Q: The target is a bacterial type II toxin-antitoxin system RelE/ParE family toxin: MSLAIQKAEFFKQDYATRFAWYVDEAGPEVARRFQAVLDKSLNKLATRPDLGRPRHFRNPRLQGLRSLPVERPFNKLLIFYRADTELLHAVRLIHGARDLPRRLAEPPATE

The starting nanobody, numbered sequentially, is: QVQLVETGGGLVQAGGSLRLSCAASGSVSDILFLGWFRQAPGKEREFVATILWLGDRTYYADSVKGRFTISRDNGKNMVYLQMHSLKPEDTAIYYCAATLFGLSSGSDFYQYWGQGTQVTVSS

In silico complex, binder last:
């Protein structure tokens, strides 16, 4: 059985910002493909929450996180999540570049 | 589940202005886009404008750019379409429409629709 998926408010904002970026930079069809692939990746995690890489950040607010790349071709984006016995908690969706501890602690970009 | 209710339609002279409002209720925190479509008699429904609910990105059909402005007030769960320089070809039923996070790609991107409000622009 798969876990129920809950999306944090910051995850929703990360997603909205990235979706809009794809609309602007690549058009609505690529943005819709991004949505479908992200949903597929989240469903895969809901079935197998141990697939993601455990992350070990010093910030106490970031404890217990795992990350998994979104499936190709969107695999530069990382899903940060936690799971318990009932729920998959999607926490952030961030481009896998440097400064992850800082970026995870900051609110999503508003532009 | 999201419910959408449009208001503000009516009769206006060419060159005039109207403001449409869309009130959203239900699972409003799940909205990704909230926007406007219109349908004139005998024509297919067409996109007018949309706004990213958790941001400031707006998108417009070419036919309305410079004349229509979409905006939102998330505190009141409202989206507005301010229409200026109205033309008879803007006459249509205007529908508020939403797409939500996590709705898989069915056939249609916008899955929640209001009942529509009539806008009539006379010569």
């Amino acid at each position: 059985m798969s876990l129920a998926i809950q999306k944090a408010e910051f995850f929703k904002q990360d997603y909205a910002t990235r979706f809009a970026w794809y609309v602007d930079e690549a058009g609505p069809e690529v943005a819709r493909r991004f949505q479908a692939v992200l949903d597929k990746s989240l469903n895969k995690l809901a079935t197998r929450p141990d697939l993601g890489r455990p992350r070990h950040f010093r910030n106490p607010r970031l404890q217990g996180l795992r990350s998994l790349p979104v499936e190709r071709p969107f695999n530069k984006l990382l899903i940060f999540y936690r799971a318990d016995t009932e729920l998959l908690h999607a926490v952030r969706l961030i481009h896998g570049a440097r400064d992850l501890p800082r970026r995870l602690a900051e609110p999503p970009a508003t532009e | 589940q999201v419910q959408l209710v449009e208001t503000g339609g009516g009769l206006v002279q060419a060159g005039g202005s109207l403001r449409l409002s869309c009130a959203a209720s239900g699972s409003v925190s799940d909205i990704l886009f909230l926007g406007w479509f219109r349908q004139a008699p005998g024509k297919e429904r067409e996109f007018v404008a949309t706004i990213l609910w958790l941001g400031d990105r707006t998108y417009y059909a070419d036919s309305v750019k410079g004349r229509f402005t979409i905006s939102r007030d998330n505190g009141k769960n409202m989206v507005y379409l301010q229409m200026h320089s109205l033309k008879p070809e803007d006459t249509a039923i205007y529908y508020c429409a939403a797409t939500l996070f996590g709705l898989s790609s069915g056939s249609d991107f916008y899955q929640y629709w209001g009942q529509g409000t009539q806008v009539t622009v006379s010569s």

A: All structures and binding effects here are computed rather than measured, and may be mistaken.

Q: Binder F33 in CDR1 rests against target F19, and L100 in CDR3 grazes target Q35. Gain, loss or no change from F33S with L100I?

A: A large predicted loss, with no reliable pose. Serine probably leaves target F19 uncovered, though neither mutation is isolated.

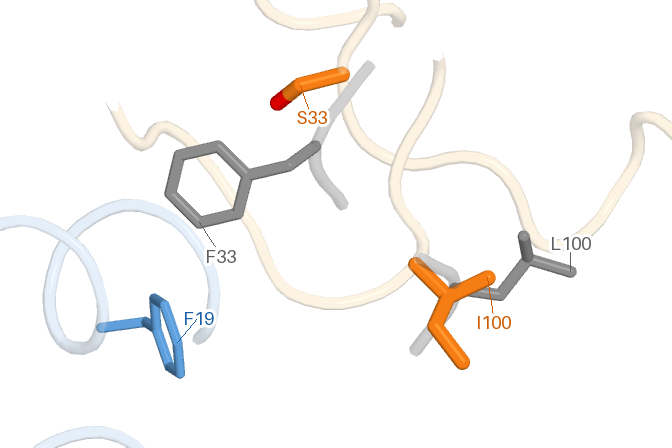
F33S and L100I near target F19, with old side chains gray, new ones orange and target residues blue. Here and below, any dashes link polar atoms that lie close in one sampled model; the discussion ignores those that don't recur across predictions.

Q: Binder L52 in CDR2 touches target A16, while F109 in CDR3 meets target F19 and R32. Do L52F and F109W make a weaker binder?

A: Yes, it is predicted to be weaker. F52 shifts to target F19 and A20, and W109 adds target P28. The larger rings reach further but may fit less comfortably.

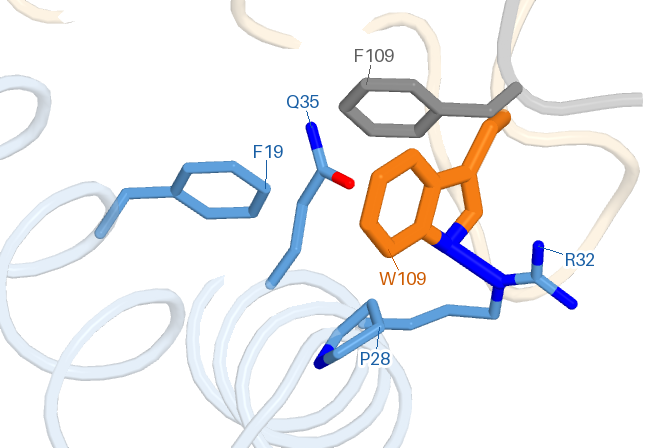
F109W beside target F19, P28, R32 and Q35.

Q: Binder S29 makes a backbone hydrogen bond to target K12, L54 lies against target K12 and Q13, and S104 brushes target D39. How do S29Y, L54D and S104N look?

A: Poor; modelled binding deteriorates sharply, leaving no dependable pose. Trading leucine's nonpolar surface for a charge is one possible cause.

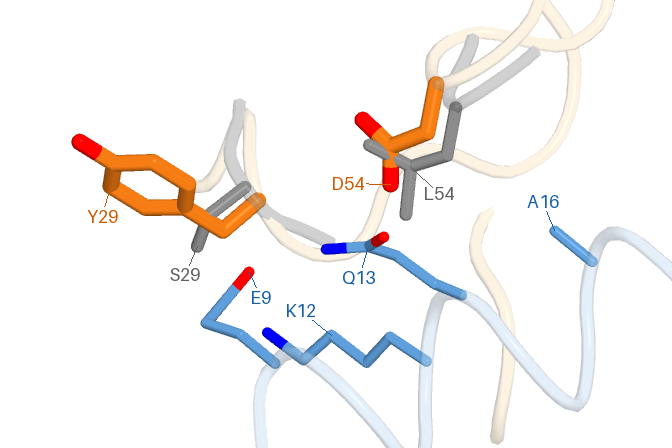
L54D and S29Y overlaid on the earlier pose, near target K12 and Q13.

Q: Binder L32 covers target A16 and F19, F33 also meets that F19, and L100 skims target Q35. Gain or loss from L32I, F33R and L100M?

A: A heavy predicted loss, without a convincing pose. Two mutations alter the hydrophobic cover over target F19, where a charged arginine seems ill suited.

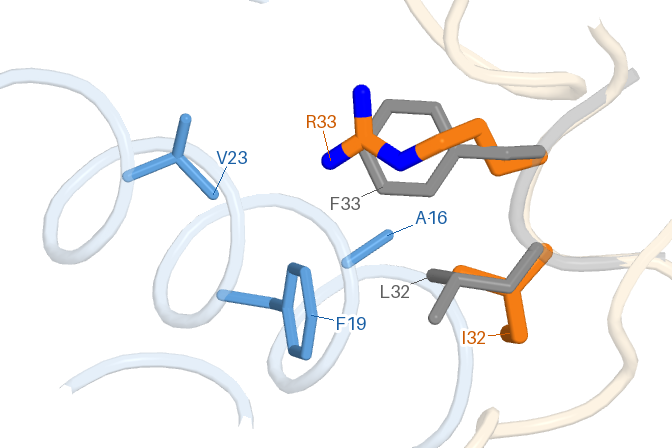
L32I and F33R overlaid on the earlier pose, near target A16, F19 and V23.

Q: Binder D30 forms a salt bridge with target K12, and F101 leans on target K12 and Y15. Do D30W and F101M weaken binding?

A: Yes, greatly in the prediction, and the pose is uncertain. Tryptophan cannot pair with lysine's charge as aspartate does, which may explain it.

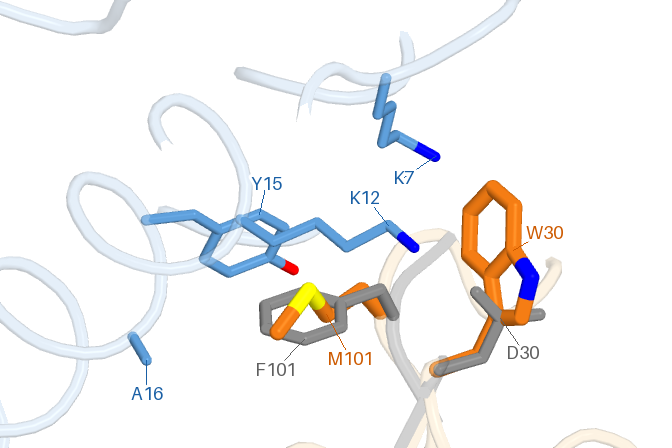
F101M and D30W near target K7, K12 and Y15.

Q: How does F101M look with D56T and T99S instead? Neither binder D56 nor T99 has a steady target contact.

A: Promising: predicted binding improves, making this the current lead. M101 keeps target K12 and Y15, T56 grazes target E111, and R57 settles against target D24, although S29 loses its backbone bond. No single mutation earns the credit, but D30W now looks the likelier culprit in the previous trial.

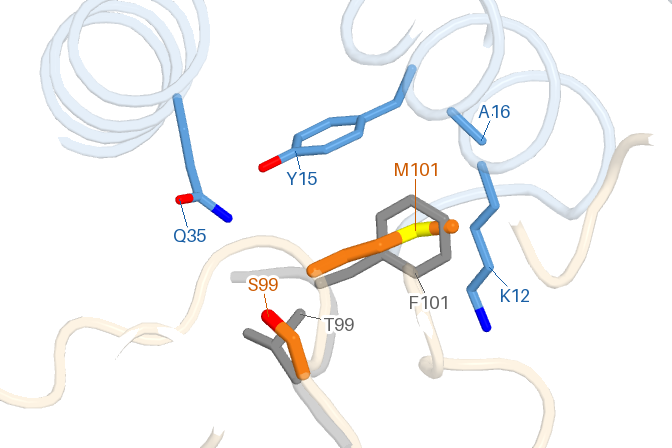
F101M and T99S near target K12, Y15 and Q35.

Q: Binder L32 now spans target Y15, A16 and F19; G102 skims target Y15, Q35 and D39; F109 meets target F19 and R32. Gain or loss from L32A, G102I and F109L?

A: A large computed loss, with no trustworthy pose. Shrinking two side chains around target F19 may remove packing, while isoleucine may crowd the space glycine leaves.

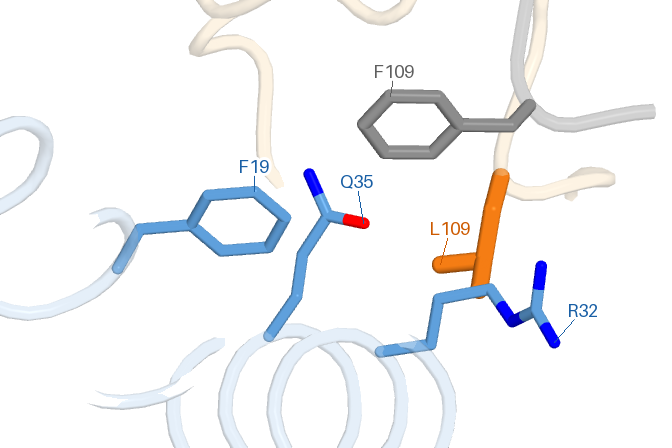
F109L beside target F19, R32 and Q35.

Q: Binder T56 brushes target E111, and M101 contacts target K12 and Y15. Is the binder weaker with T56S and M101F?

A: Yes, it is predicted to be much weaker. F101 keeps both partners, but S56 has none, and binder Y59 loses its hydrogen bond to target D24 as R57 stops packing there. Threonine's methyl, methionine's flexibility or both probably matter.

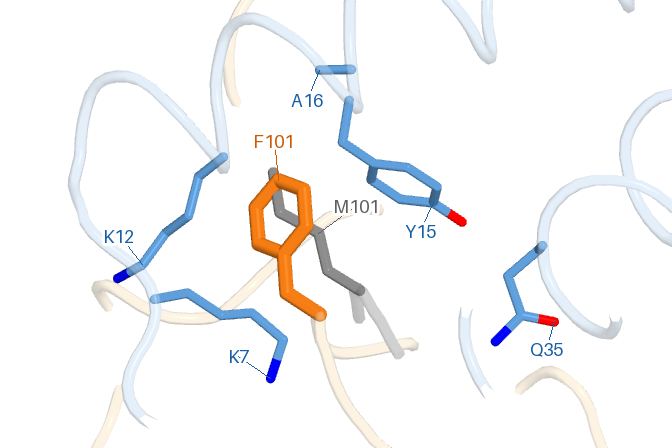
M101F near target K12, Y15 and A16.

Q: Binder L34 in CDR1 makes no lasting target contact. How does L34V look?

A: Promising: modelled binding improves, and V34 joins the current lead. It makes no steady contact either, and binder R57 no longer packs against target D24, so the contacts don't explain the gain. A smaller side chain might help seat CDR1.

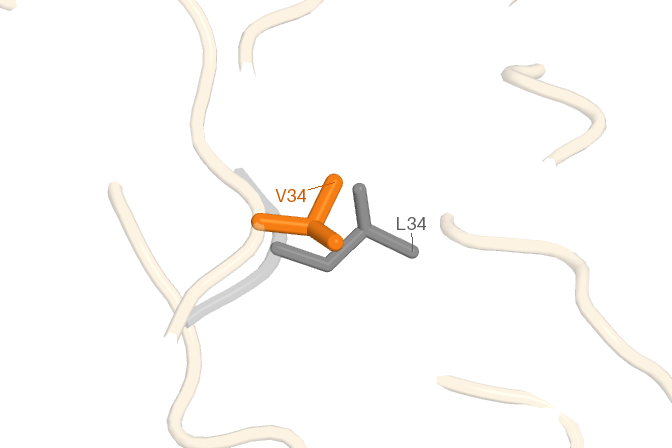
L34V, with no target residue close enough to draw.

Q: Binder L32 sits on target Y15, A16 and F19, and D108 just reaches target R32. Gain, loss or no change from L32I with D108G?

A: A steep predicted loss, and no settled pose. Isoleucine branches nearer the backbone and may fit this patch badly, although losing aspartate's charge could contribute.

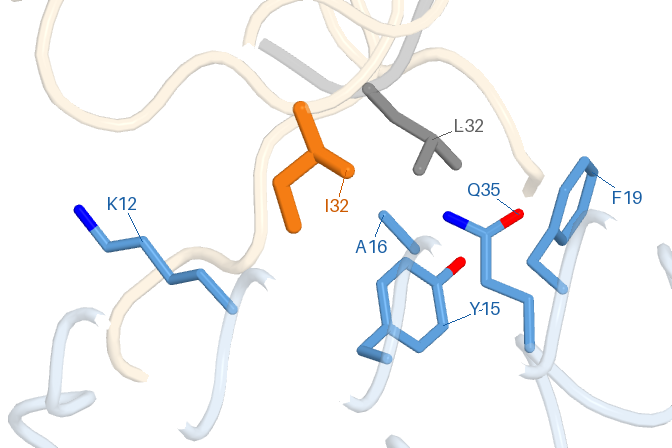
L32I beside target Y15, A16 and F19.

Q: Binder S105 in CDR3 has no steady partner on the target. Does S105G weaken binding?

A: Not weaker, just about equivalent in the prediction. Glycine finds no partner either, suggesting the hydroxyl is dispensable. The current lead keeps serine.

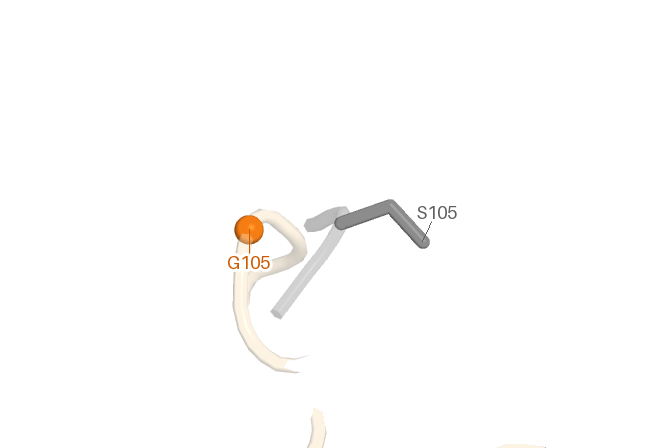
S105G, with no target residue within drawing range.

Q: Binder L52 nestles against target A16 and A20. How does L52Y look?

A: Poor; computed binding falls sharply, with no reliable pose. Tyrosine is probably too bulky where the binder approaches these helical alanines.

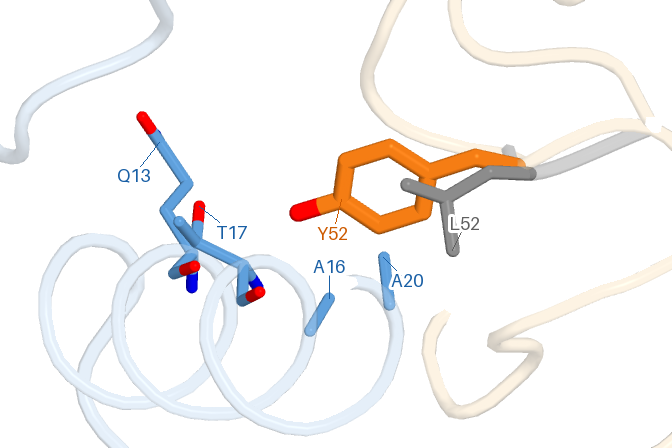
L52Y near target Q13, A16, T17 and A20.

Q: Binder R57 in CDR2 forms a salt bridge with target D24. Gain or loss from R57I?

A: A large predicted loss, and the pose becomes uncertain. Isoleucine lacks arginine's charge and reach, so this lone mutation suggests the bridge matters.

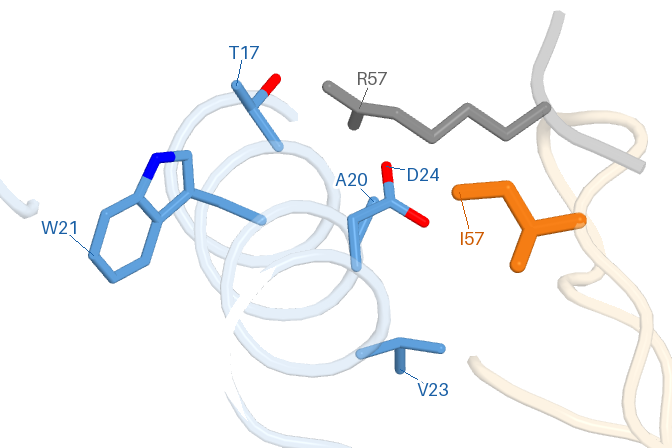
R57I near target A20, V23 and D24.

Q: Binder L32 covers target Y15, A16 and F19, L54 meets target K12 and Q13, and S104 hydrogen-bonds to target D39. Do L32V, L54H and S104N make a weaker binder?

A: Yes, far weaker as modelled, with no credible pose. Valine may be too short, but either other mutation could share the blame.

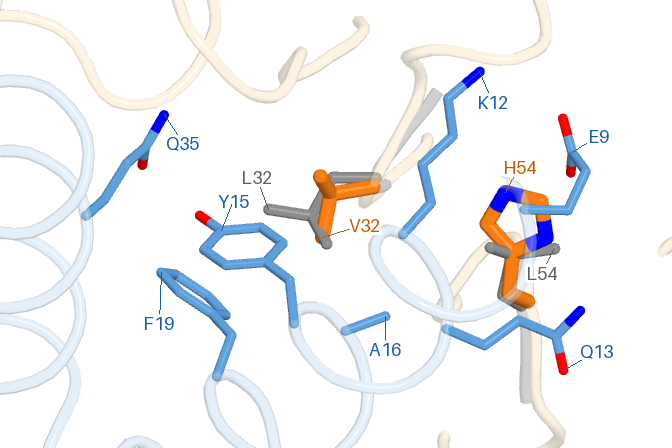
L32V and L54H near target K12, Q13, Y15, A16 and F19.

Q: Binder S29 hydrogen-bonds to target K12, L52 touches target A16 and A20, and G55 has no steady contact. How do S29L, L52P and G55D look?

A: Poor; expected binding drops steeply, and no clear pose emerges. Leucine lacks serine's hydroxyl, and proline may distort CDR2.

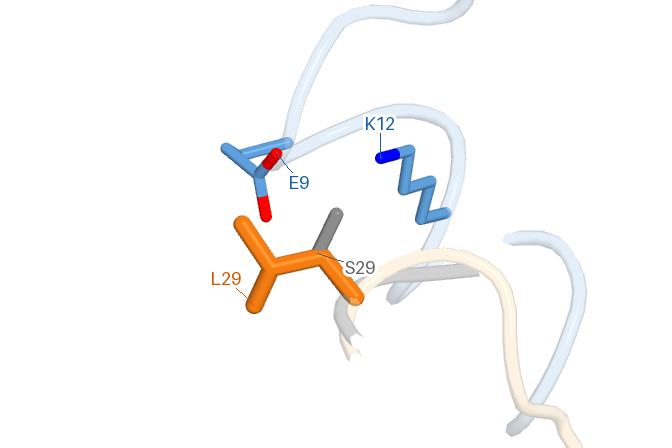
S29L overlaid on the earlier pose, near target E9 and K12.

Q: Binder L103 grazes target Q35 and D39, while S105 still lacks a partner. Gain or loss from L103G with S105G?

A: A predicted gain, and both enter the current lead. G103 only brushes target D39, but binder S104 now packs against target Q35 and A36 and adds a backbone hydrogen bond to target D39. Since S105G alone changes little, L103G probably helps, alone or jointly, by letting the loop settle closer.

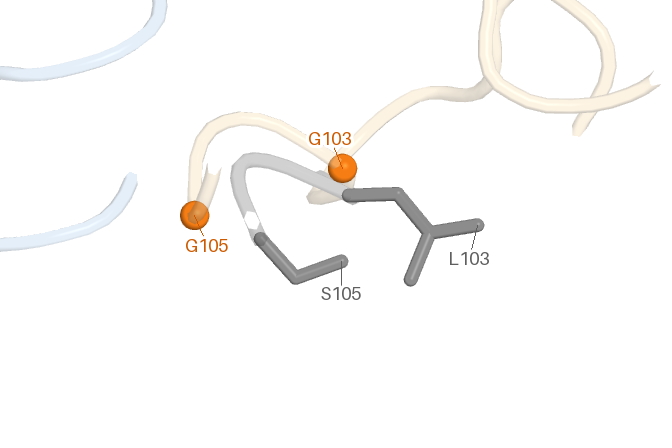
L103G and S105G, with no target residue near enough to draw.

Q: Binder L32 rests on target Y15, A16 and F19, and L52 on target A16. Do L32F and L52E weaken binding?

A: Yes, by a wide predicted margin. F32 keeps all three partners, but E52 hardly reaches target A16. Hydrogen bonds to target K12 and D24 disappear, despite new ones to target K7 and Q35. Glutamate probably suits this nonpolar spot poorly, though F32 may also shift the binder.

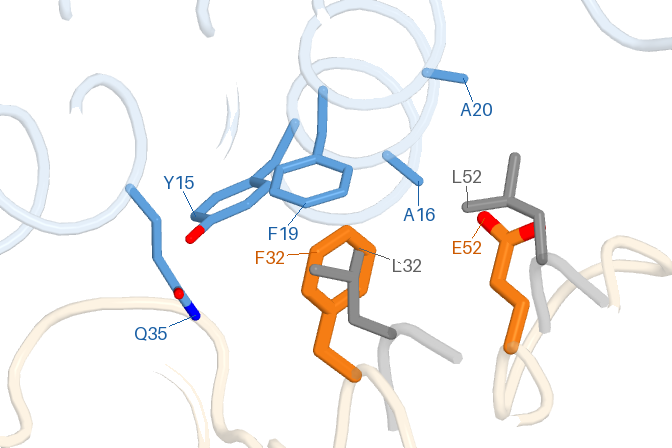
L32F and L52E near target Y15, A16, F19 and A20.

Q: Binder L52 touches target A16, G55 has no steady partner, and Y59 meets target V23 and hydrogen-bonds to target D24. How do L52I, G55E and Y59R look?

A: Poor; predicted binding deteriorates. E55 hydrogen-bonds to target Q13 and T17, and I52 moves to target F19 and A20. R59 touches target V23 and P28 but drops the D24 bond, and binder F109 leaves target F19. The new contacts apparently cannot replace the old.

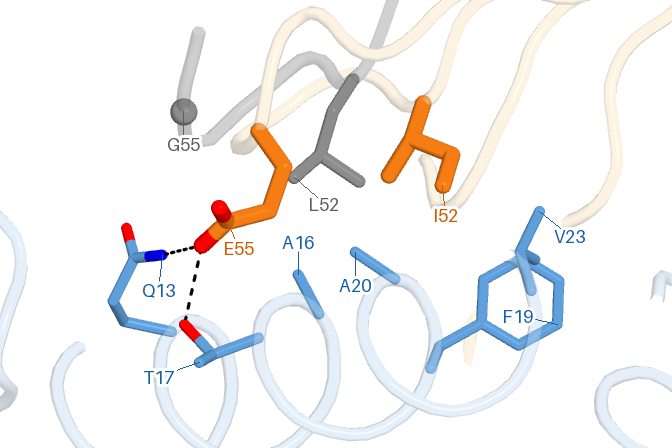
G55E and L52I near target Q13, T17, F19 and A20.

Q: Which design is best overall?

A: The one carrying L34V, D56T, T99S, F101M, L103G and S105G, predicted to bind far better than the start, with a confidently modelled interface: QVQLVETGGGLVQAGGSLRLSCAASGSVSDILFVGWFRQAPGKEREFVATILWLGTRTYYADSVKGRFTISRDNGKNMVYLQMHSLKPEDTAIYYCAASLMGGSGGSDFYQYWGQGTQVTVSS

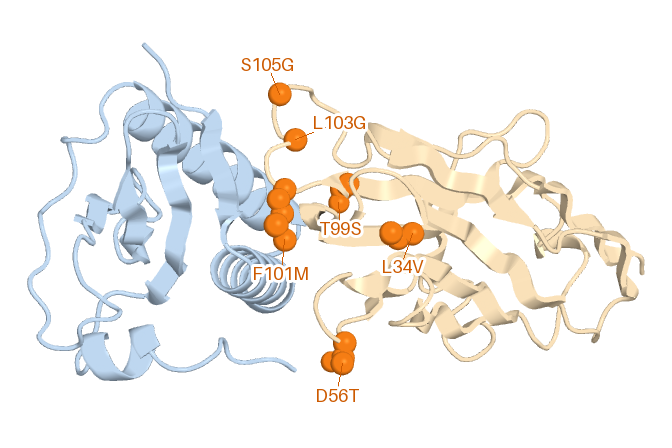
The whole final complex, with the target pale blue, the binder pale orange and mutated side chains as orange spheres.

Q: What does this target want from a binder?

A: The predictions favor close hydrophobic cover over the target's helical Y15, A16 and F19. The binder supplies it through leucines at 32 and 52, phenylalanines at 33 and 109, and methionine at 101, with L54 alongside. Polar partners surround that patch: binder S29 and D30 for target K12, binder R57 and Y59 for target D24, and binder T56 and R57 for target E111. Smaller residues are favored just off the interface, namely valine at 34 and glycines flanking binder S104, which bonds to target D39.

The clearest things to avoid are tyrosine at 52 and trading away arginine at 57. Reshaping L32, or putting polar or charged residues at 33, 52 or 54, also looks unfavorable, although that evidence comes only from combined mutations.